The target is a thioredoxin from Rhodocyclales, a member of a family of small proteins known for thiol–disulfide exchange.

Target sequence: MNALPLPELLVVCLCAEWCGTCREYRAGFEALAAQWPQAGFHWVDVEDDADVAGDLDIENFPTLLIQRGDVVLFFGTMLPQHVFLQRTLETLTALGDDEARAYAFANDERRAWQQECNLRPALAKHLARKAA

The binder is a nanobody, starting from this sequence: QVQLQESGGGLVQAGGSLRLSCTTSGFTSDDIVLSWFRQAPGEEREFVGRIEVVSGILRYADSVKGRFTISRDNAKNTFYLQMNSLKTEDTAVYYCAAYSEDANRLYWGQGTQVTVSS

Folding the sequences together gives this model.
Amino acid sequence: MNALPLPELLVVCLCAEWCGTCREYRAGFEALAAQWPQAGFHWVDVEDDADVAGDLDIENFPTLLIQRGDVVLFFGTMLPQHVFLQRTLETLTALGDDEARAYAFANDERRAWQQECNLRPALAKHLARKAA
Amino acid sequence: QVQLQESGGGLVQAGGSLRLSCTTSGFTSDDIVLSWFRQAPGEEREFVGRIEVVSGILRYADSVKGRFTISRDNAKNTFYLQMNSLKTEDTAVYYCAAYSEDANRLYWGQGTQVTVSS
């Protein structure tokens, strides 16, 4: 028994400690997590957690990834005000299961996310290593 | 326009040394973080080390401490990774990266192959 199961809703922020915008964003990200107790909010540092970040195409900070189960619903840079993350979460969580799947496969970019941006396996492996 | 170009990769025997270079251009301020990462085929990407340009603060991954050294030559806009006491597990493509605080932008080089033979 290596790790606890991850929640169905994952909200991942990819960032770096040497980025001023990231340092300012983190507290609000954690505060927002308290409003979503059934979600897993995870801060992934591109240096310390490079194994999770992998070869994701990160150009700017903060970069957000949101997935429900293994379905990736969002991958991209957000404006650094937490209202944008909150609004995005409200919109995406209002989707039913069939609707979310249709959304995730609706265009080439989102279809590519399903192959390239599903962080659940890497994050689970990473957390299991820390627990050992 | 920001550009990064790595050079200096190649084949070296275990125990040997190699120096990688990353030539930088196009930055509009000194508020920059310069980093080295590496990735072997089929493996996860790994942080190697960084220098914060203004402060001079250095950080190294534990796996390379004492063997690898980062330095800069401001006159040449070049940032170096000196790799000593190389091991076969150091075999990877090495990437330089630069983050510009002013642009909020992370830039990557194309990578240079380092192969350490036993």
């Amino acid at each position: 028994m290596n790790a606890l199961p991850l929640p169905e809703l994952l909200v991942v922020c990819l960032c770096a400690e040497w980025c001023g915008t990231c340092r300012e964003y983190r507290a609000g990200f954690e505060a927002l997590a308290a409003q979503w107790p059934q979600a897993g909010f995870h801060w992934v540092d591109v240096e310390d957690d490079a194994d999770v970040a992998g070869d994701l195409d990160i150009e700017n900070f903060p970069t957000l990834l949101i997935q429900r189960g293994d379905v990736v619903l969002f991958f991209g840079t957000m404006l650094p005000q937490h209202v944008f993350l909150q609004r995005t979460l409200e919109t995406l969580t209002a989707l039913g299961d069939d609707e979310a799947r249709a959304y995730a496969f609706a265009n080439d970019e989102r279809r590519a996310w399903q192959q390239e941006c599903n962080l659940r396996p890497a994050l689970a492996k990473h957390l299991a290593r820390k627990a050992a | 326009q920001v550009q990064l170009q790595e050079s200096g990769g190649g084949l070296v025997q275990a125990g040997g040394s190699l120096r990688l270079s990353c030539t930088t251009s196009g930055f509009t301020s000194d508020d920059i973080v310069l980093s080295w990462f590496r990735q072997a085929p089929g493996e996860e990407r790994e942080f190697v080390g960084r220098i914060e340009v203004v402060s001079g603060i250095l950080r190294y991954a534990d796996s390379v401490k004492g063997r690898f050294t980062i330095s800069r030559d401001n006159a040449k806009n070049t940032f170096y990774l000196q790799m000593n006491s190389l091991k076969t597990e150091d075999t990877a493509v090495y990437y330089c990266a630069a983050y510009s605080e002013d642009a909020n932008r992370l830039y990557w080089g194309q990578g240079t192959q380092v192969t350490v033979s036993s």

The site consists mostly of target loops, which carry aromatic W18 and F61, acidic E47 and D48, and the stretch from I58 to N60. Helices add A50, D51, K125 and R129. Numbering runs sequentially along each chain, with no antibody scheme.

Every structure and outcome here is computed, and none comes from measurement. Each step is compared with the parent sequence, meaning the best design so far.

Problem: What happens when the binder takes R50S in CDR2 together with Y99G and L106R in CDR3?

Solution: The calculation strongly disfavors the trio. In the parent sequence, R50 forms a salt bridge with target E47 and rests on W18, Y99 lies against target W18, C19 and F61, and L106 shares a backbone hydrogen bond with target E59. The variant has no reliable pose, and the blame cannot be divided among its changes.

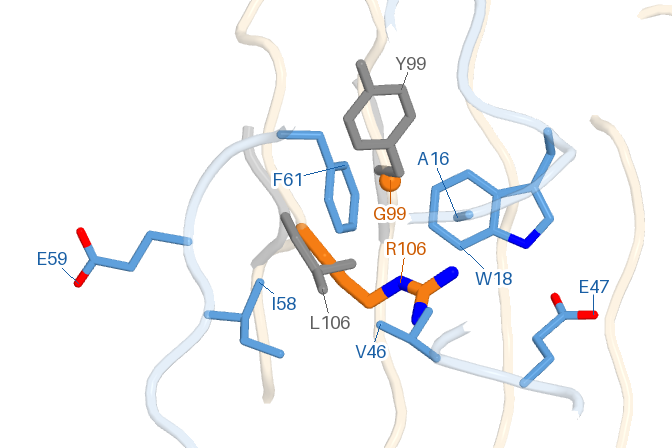
L106R and Y99G overlaid on the parent pose near target W18, E59 and F61, with old side chains gray, new ones orange and target residues blue. Each close-up shows one of several predicted models, with close polar atoms joined by dashes; the description keeps to bonds found in a majority of the models.

Problem: How does L106F fare alone in CDR3?

Solution: It is expected to hurt. Phenylalanine could in principle keep leucine's backbone bond to target E59, so its bulkier ring may be at fault, but the pose is too uncertain to tell.

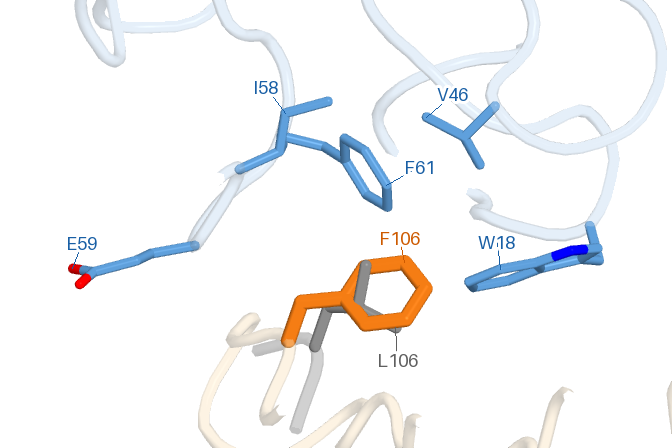
L106F beside target I58, E59 and F61.

Problem: What does R50F do in CDR2?

Solution: This change is disfavored. A ring cannot replace arginine's salt bridge to target E47, a likely cause, although the variant's own contacts are unresolved.

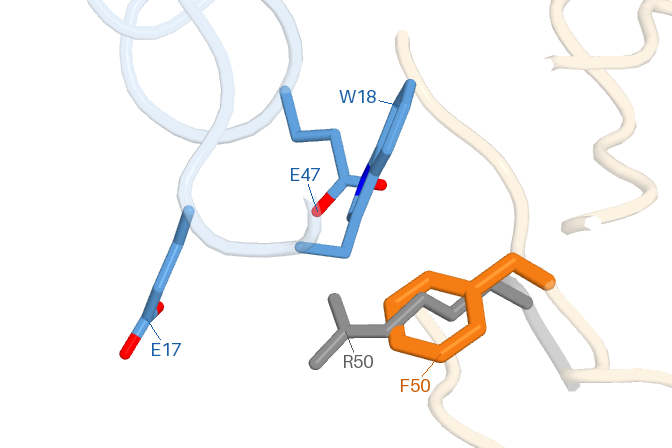
R50F near target E17, W18 and E47.

Problem: And an aliphatic side chain there, R50I?

Solution: Isoleucine is expected to hurt greatly. No dependable pose emerges, but two hydrophobic replacements now suggest that a greasy surface near target W18 cannot make up for the charge pair with E47.

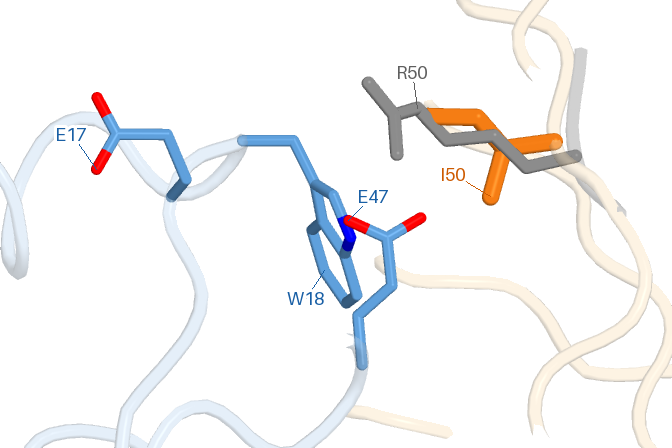
R50I near target E17, W18 and E47.

Problem: What follows from N104D in CDR3?

Solution: It is strongly disfavored. Asparagine hydrogen-bonds to the backbone of target F61, while its own backbone bonds to target N60. Aspartate has a similar shape but is charged and lacks the amide donor, which may explain why the variant cannot be placed with confidence.

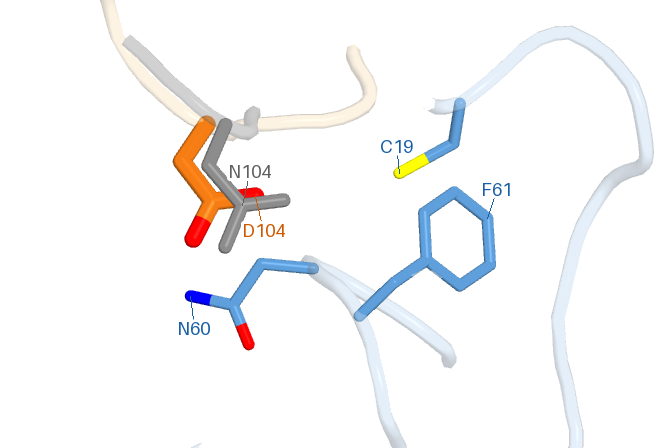
N104D beside target C19, N60 and F61.

Problem: How does the binder respond to V33I in CDR1?

Solution: The calculation is essentially indifferent, so valine stays. Both side chains lean on target W18. In the framework, F37 gains contact with target V46 and A50, and E44 gains a salt bridge to target R129, with no net benefit.

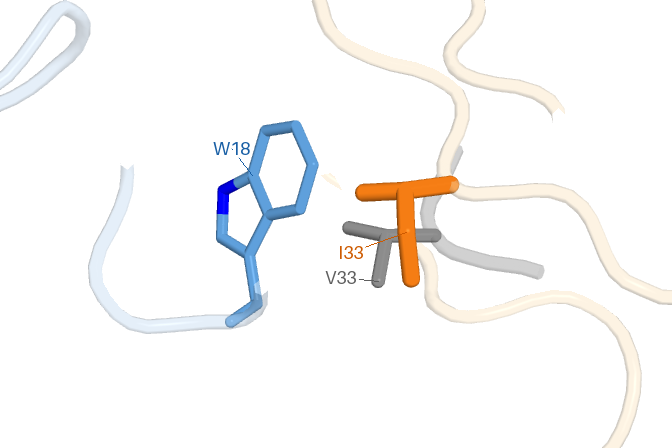
V33I next to target W18.

Problem: Back in CDR3, what about N104I?

Solution: A large penalty is expected, and the binder's placement becomes unclear. Like aspartate, isoleucine has no side-chain donor for the backbone of target F61, which again points to asparagine's amide.

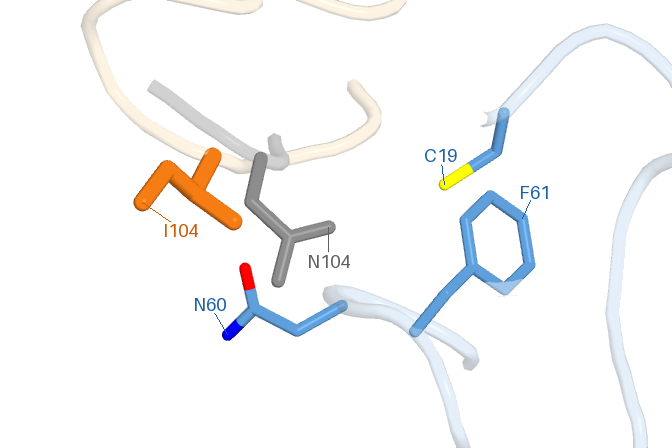
N104I beside target C19, N60 and F61.

Problem: What is the effect of E52I in CDR2?

Solution: The change is favored and enters the parent sequence. Glutamate has no lasting target contact, whereas isoleucine just grazes target W18. Binder F37 shifts from target E47 to A50, and binder R50 loses contact with W18. Removing a negative charge near an acidic patch may matter more than the faint new contact.

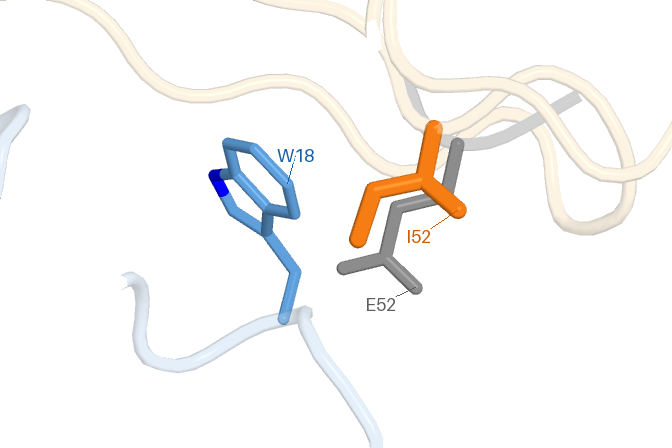
E52I near target W18.

Problem: With I52 in place, what does S100D do in CDR3?

Solution: It is expected to help and is carried forward. Neither serine nor aspartate holds a steady contact with the target, so the contacts leave this gain unexplained.

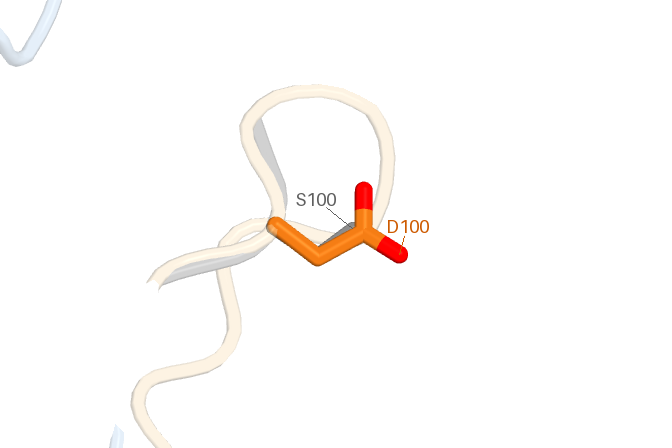
S100D, with no target residue close enough to draw.

Problem: How do D31N in CDR1, V54P in CDR2 and L106Y in CDR3 fare together?

Solution: The calculation favors the set, and all three join the parent sequence. Positions 31 and 54 make no steady target contact before or after. Y106 keeps the packing on target I58 and backbone bond with E59 that leucine has by now, and also reaches target F61. That aromatic contact may contribute, but this step does not isolate it, and phenylalanine here was disfavored in an earlier background.

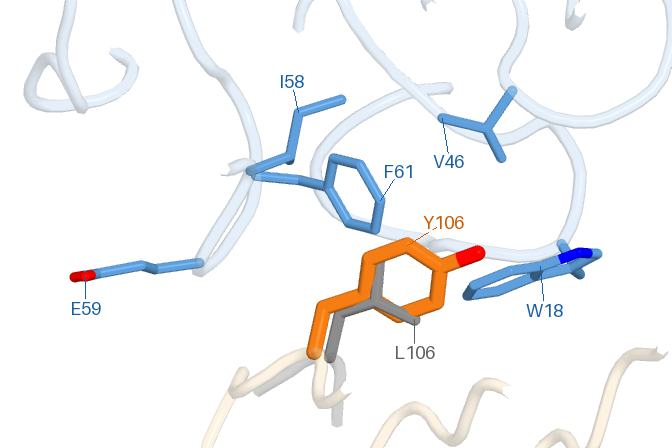
L106Y beside target I58, E59 and F61.

Problem: What does V33L bring to CDR1?

Solution: Leucine is strongly disfavored. It touches target W18 as valine does, so the contacts offer no explanation. Since isoleucine was tolerated, the position may prefer a side chain branched at the beta carbon.

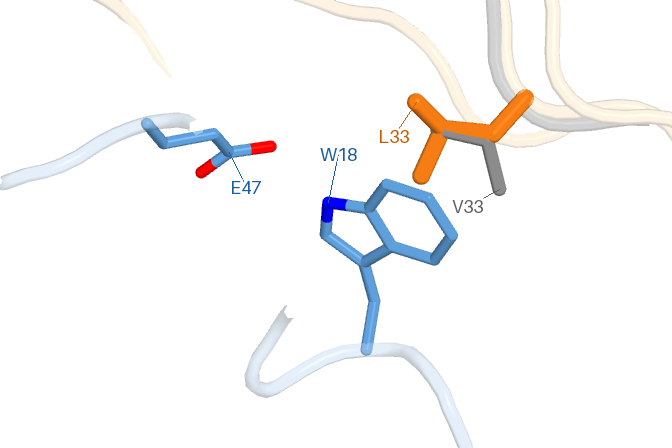
V33L near target W18 and E47.

Problem: What happens with Y99L in CDR3?

Solution: This is expected to hurt badly. Tyrosine spans target W18 and F61, while leucine retains only W18. A broad ring seems necessary to reach both aromatics.

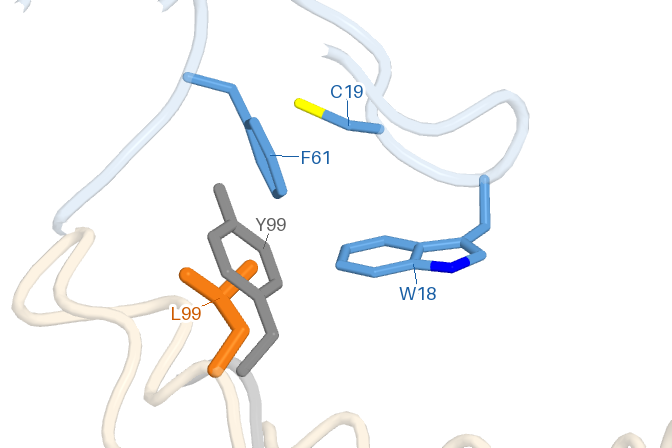
Y99L beside target W18, C19 and F61.

Problem: How does R50K, which keeps the positive charge in CDR2, compare?

Solution: It is heavily disfavored. Arginine packs against target E47 and pairs with its charge, whereas the lysine variant yields no trustworthy pose. Charge alone appears insufficient, and arginine's reach and flat, multi-donor guanidinium group probably matter.

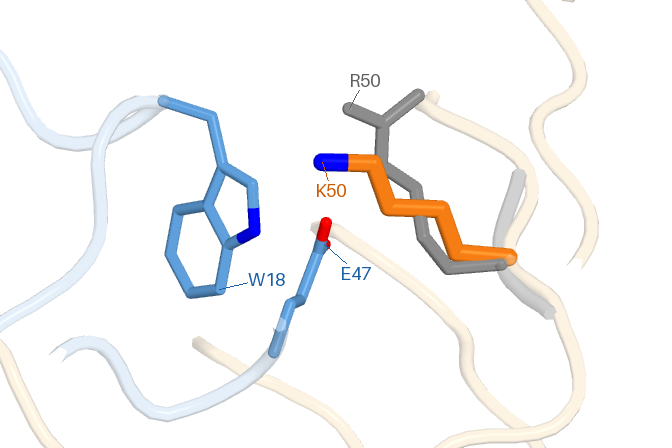
R50K overlaid on the parent pose near target W18 and E47.

Problem: What comes of combining V33I, I52L and Y99F, one in each CDR?

Solution: The combination is expected to hurt. I33 still meets target W18, L52 now rests against it more fully, and F99 keeps both W18 and F61. No lost contact explains the result. Tyrosine's hydroxyl or the shape at position 52 could matter, but neither is tested alone.

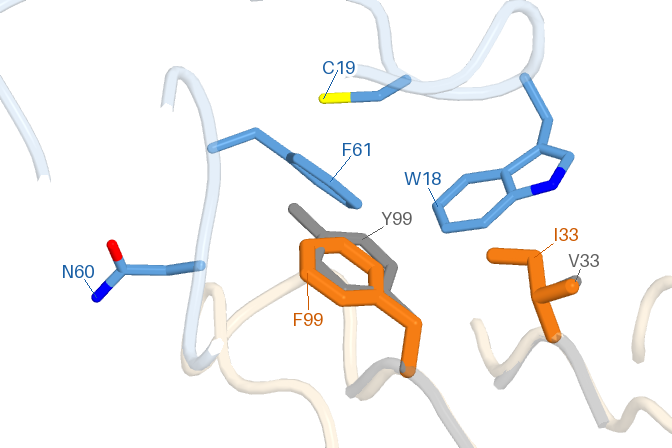
Y99F and V33I near target W18, C19, N60 and F61.

Problem: What about V33M in CDR1, R59H in CDR2 and N104T in CDR3?

Solution: The calculation disfavors them by a wide margin. In the parent sequence, V33 touches target W18, R59 forms salt bridges with target E47 and D48, and N104 lies against target N60 while bonding to the F61 backbone. The variant has no credible pose. Shorter, mostly neutral histidine is unlikely to keep those bridges, though any of the changes could contribute.

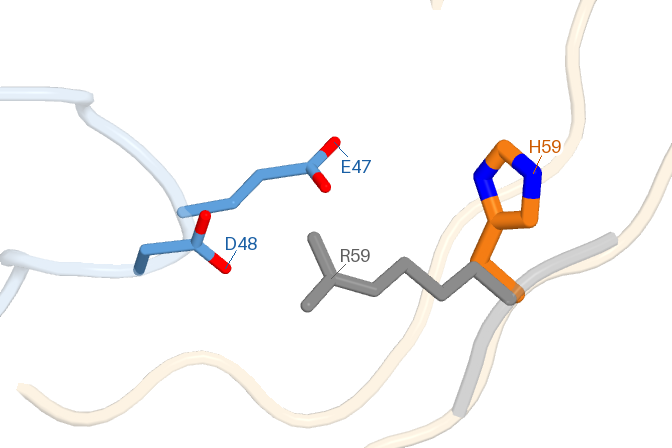
R59H overlaid on the parent pose near target E47 and D48.

The best design carries D31N, E52I, V54P, S100D and L106Y. It is strongly favored over the start, and its interface is predicted with confidence.

Final sequence: QVQLQESGGGLVQAGGSLRLSCTTSGFTSDNIVLSWFRQAPGEEREFVGRIIVPSGILRYADSVKGRFTISRDNAKNTFYLQMNSLKTEDTAVYYCAAYDEDANRYYWGQGTQVTVSS

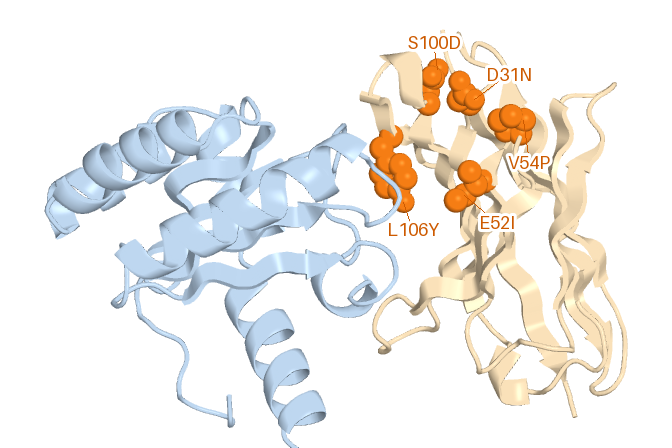
The final complex, with the target pale blue, the binder pale orange and side chains that differ from the start as orange spheres.

Against this target, the predictions favor arginines at binder positions 50 and 59 facing the acidic E47 and D48 patch. They favor valine or isoleucine at 33 against target W18, tyrosine at 99 across W18 and F61, and asparagine at 104 for the F61 backbone. Binder position 106 bonds to the backbone of target E59, with tyrosine favored in the company of N31 and P54. Isoleucine at 52 and aspartate at 100 are expected to help despite little or no contact.

The framework, never varied here, completes the modelled interface: F37 and F47 rest on target A50 and E47 respectively, E44 pairs with target K125 and R129, and R45 shares a backbone bond with target D51. The predictions argue against replacing binder R50, even with lysine, removing the amide at 104, or putting leucine at 33 or 99.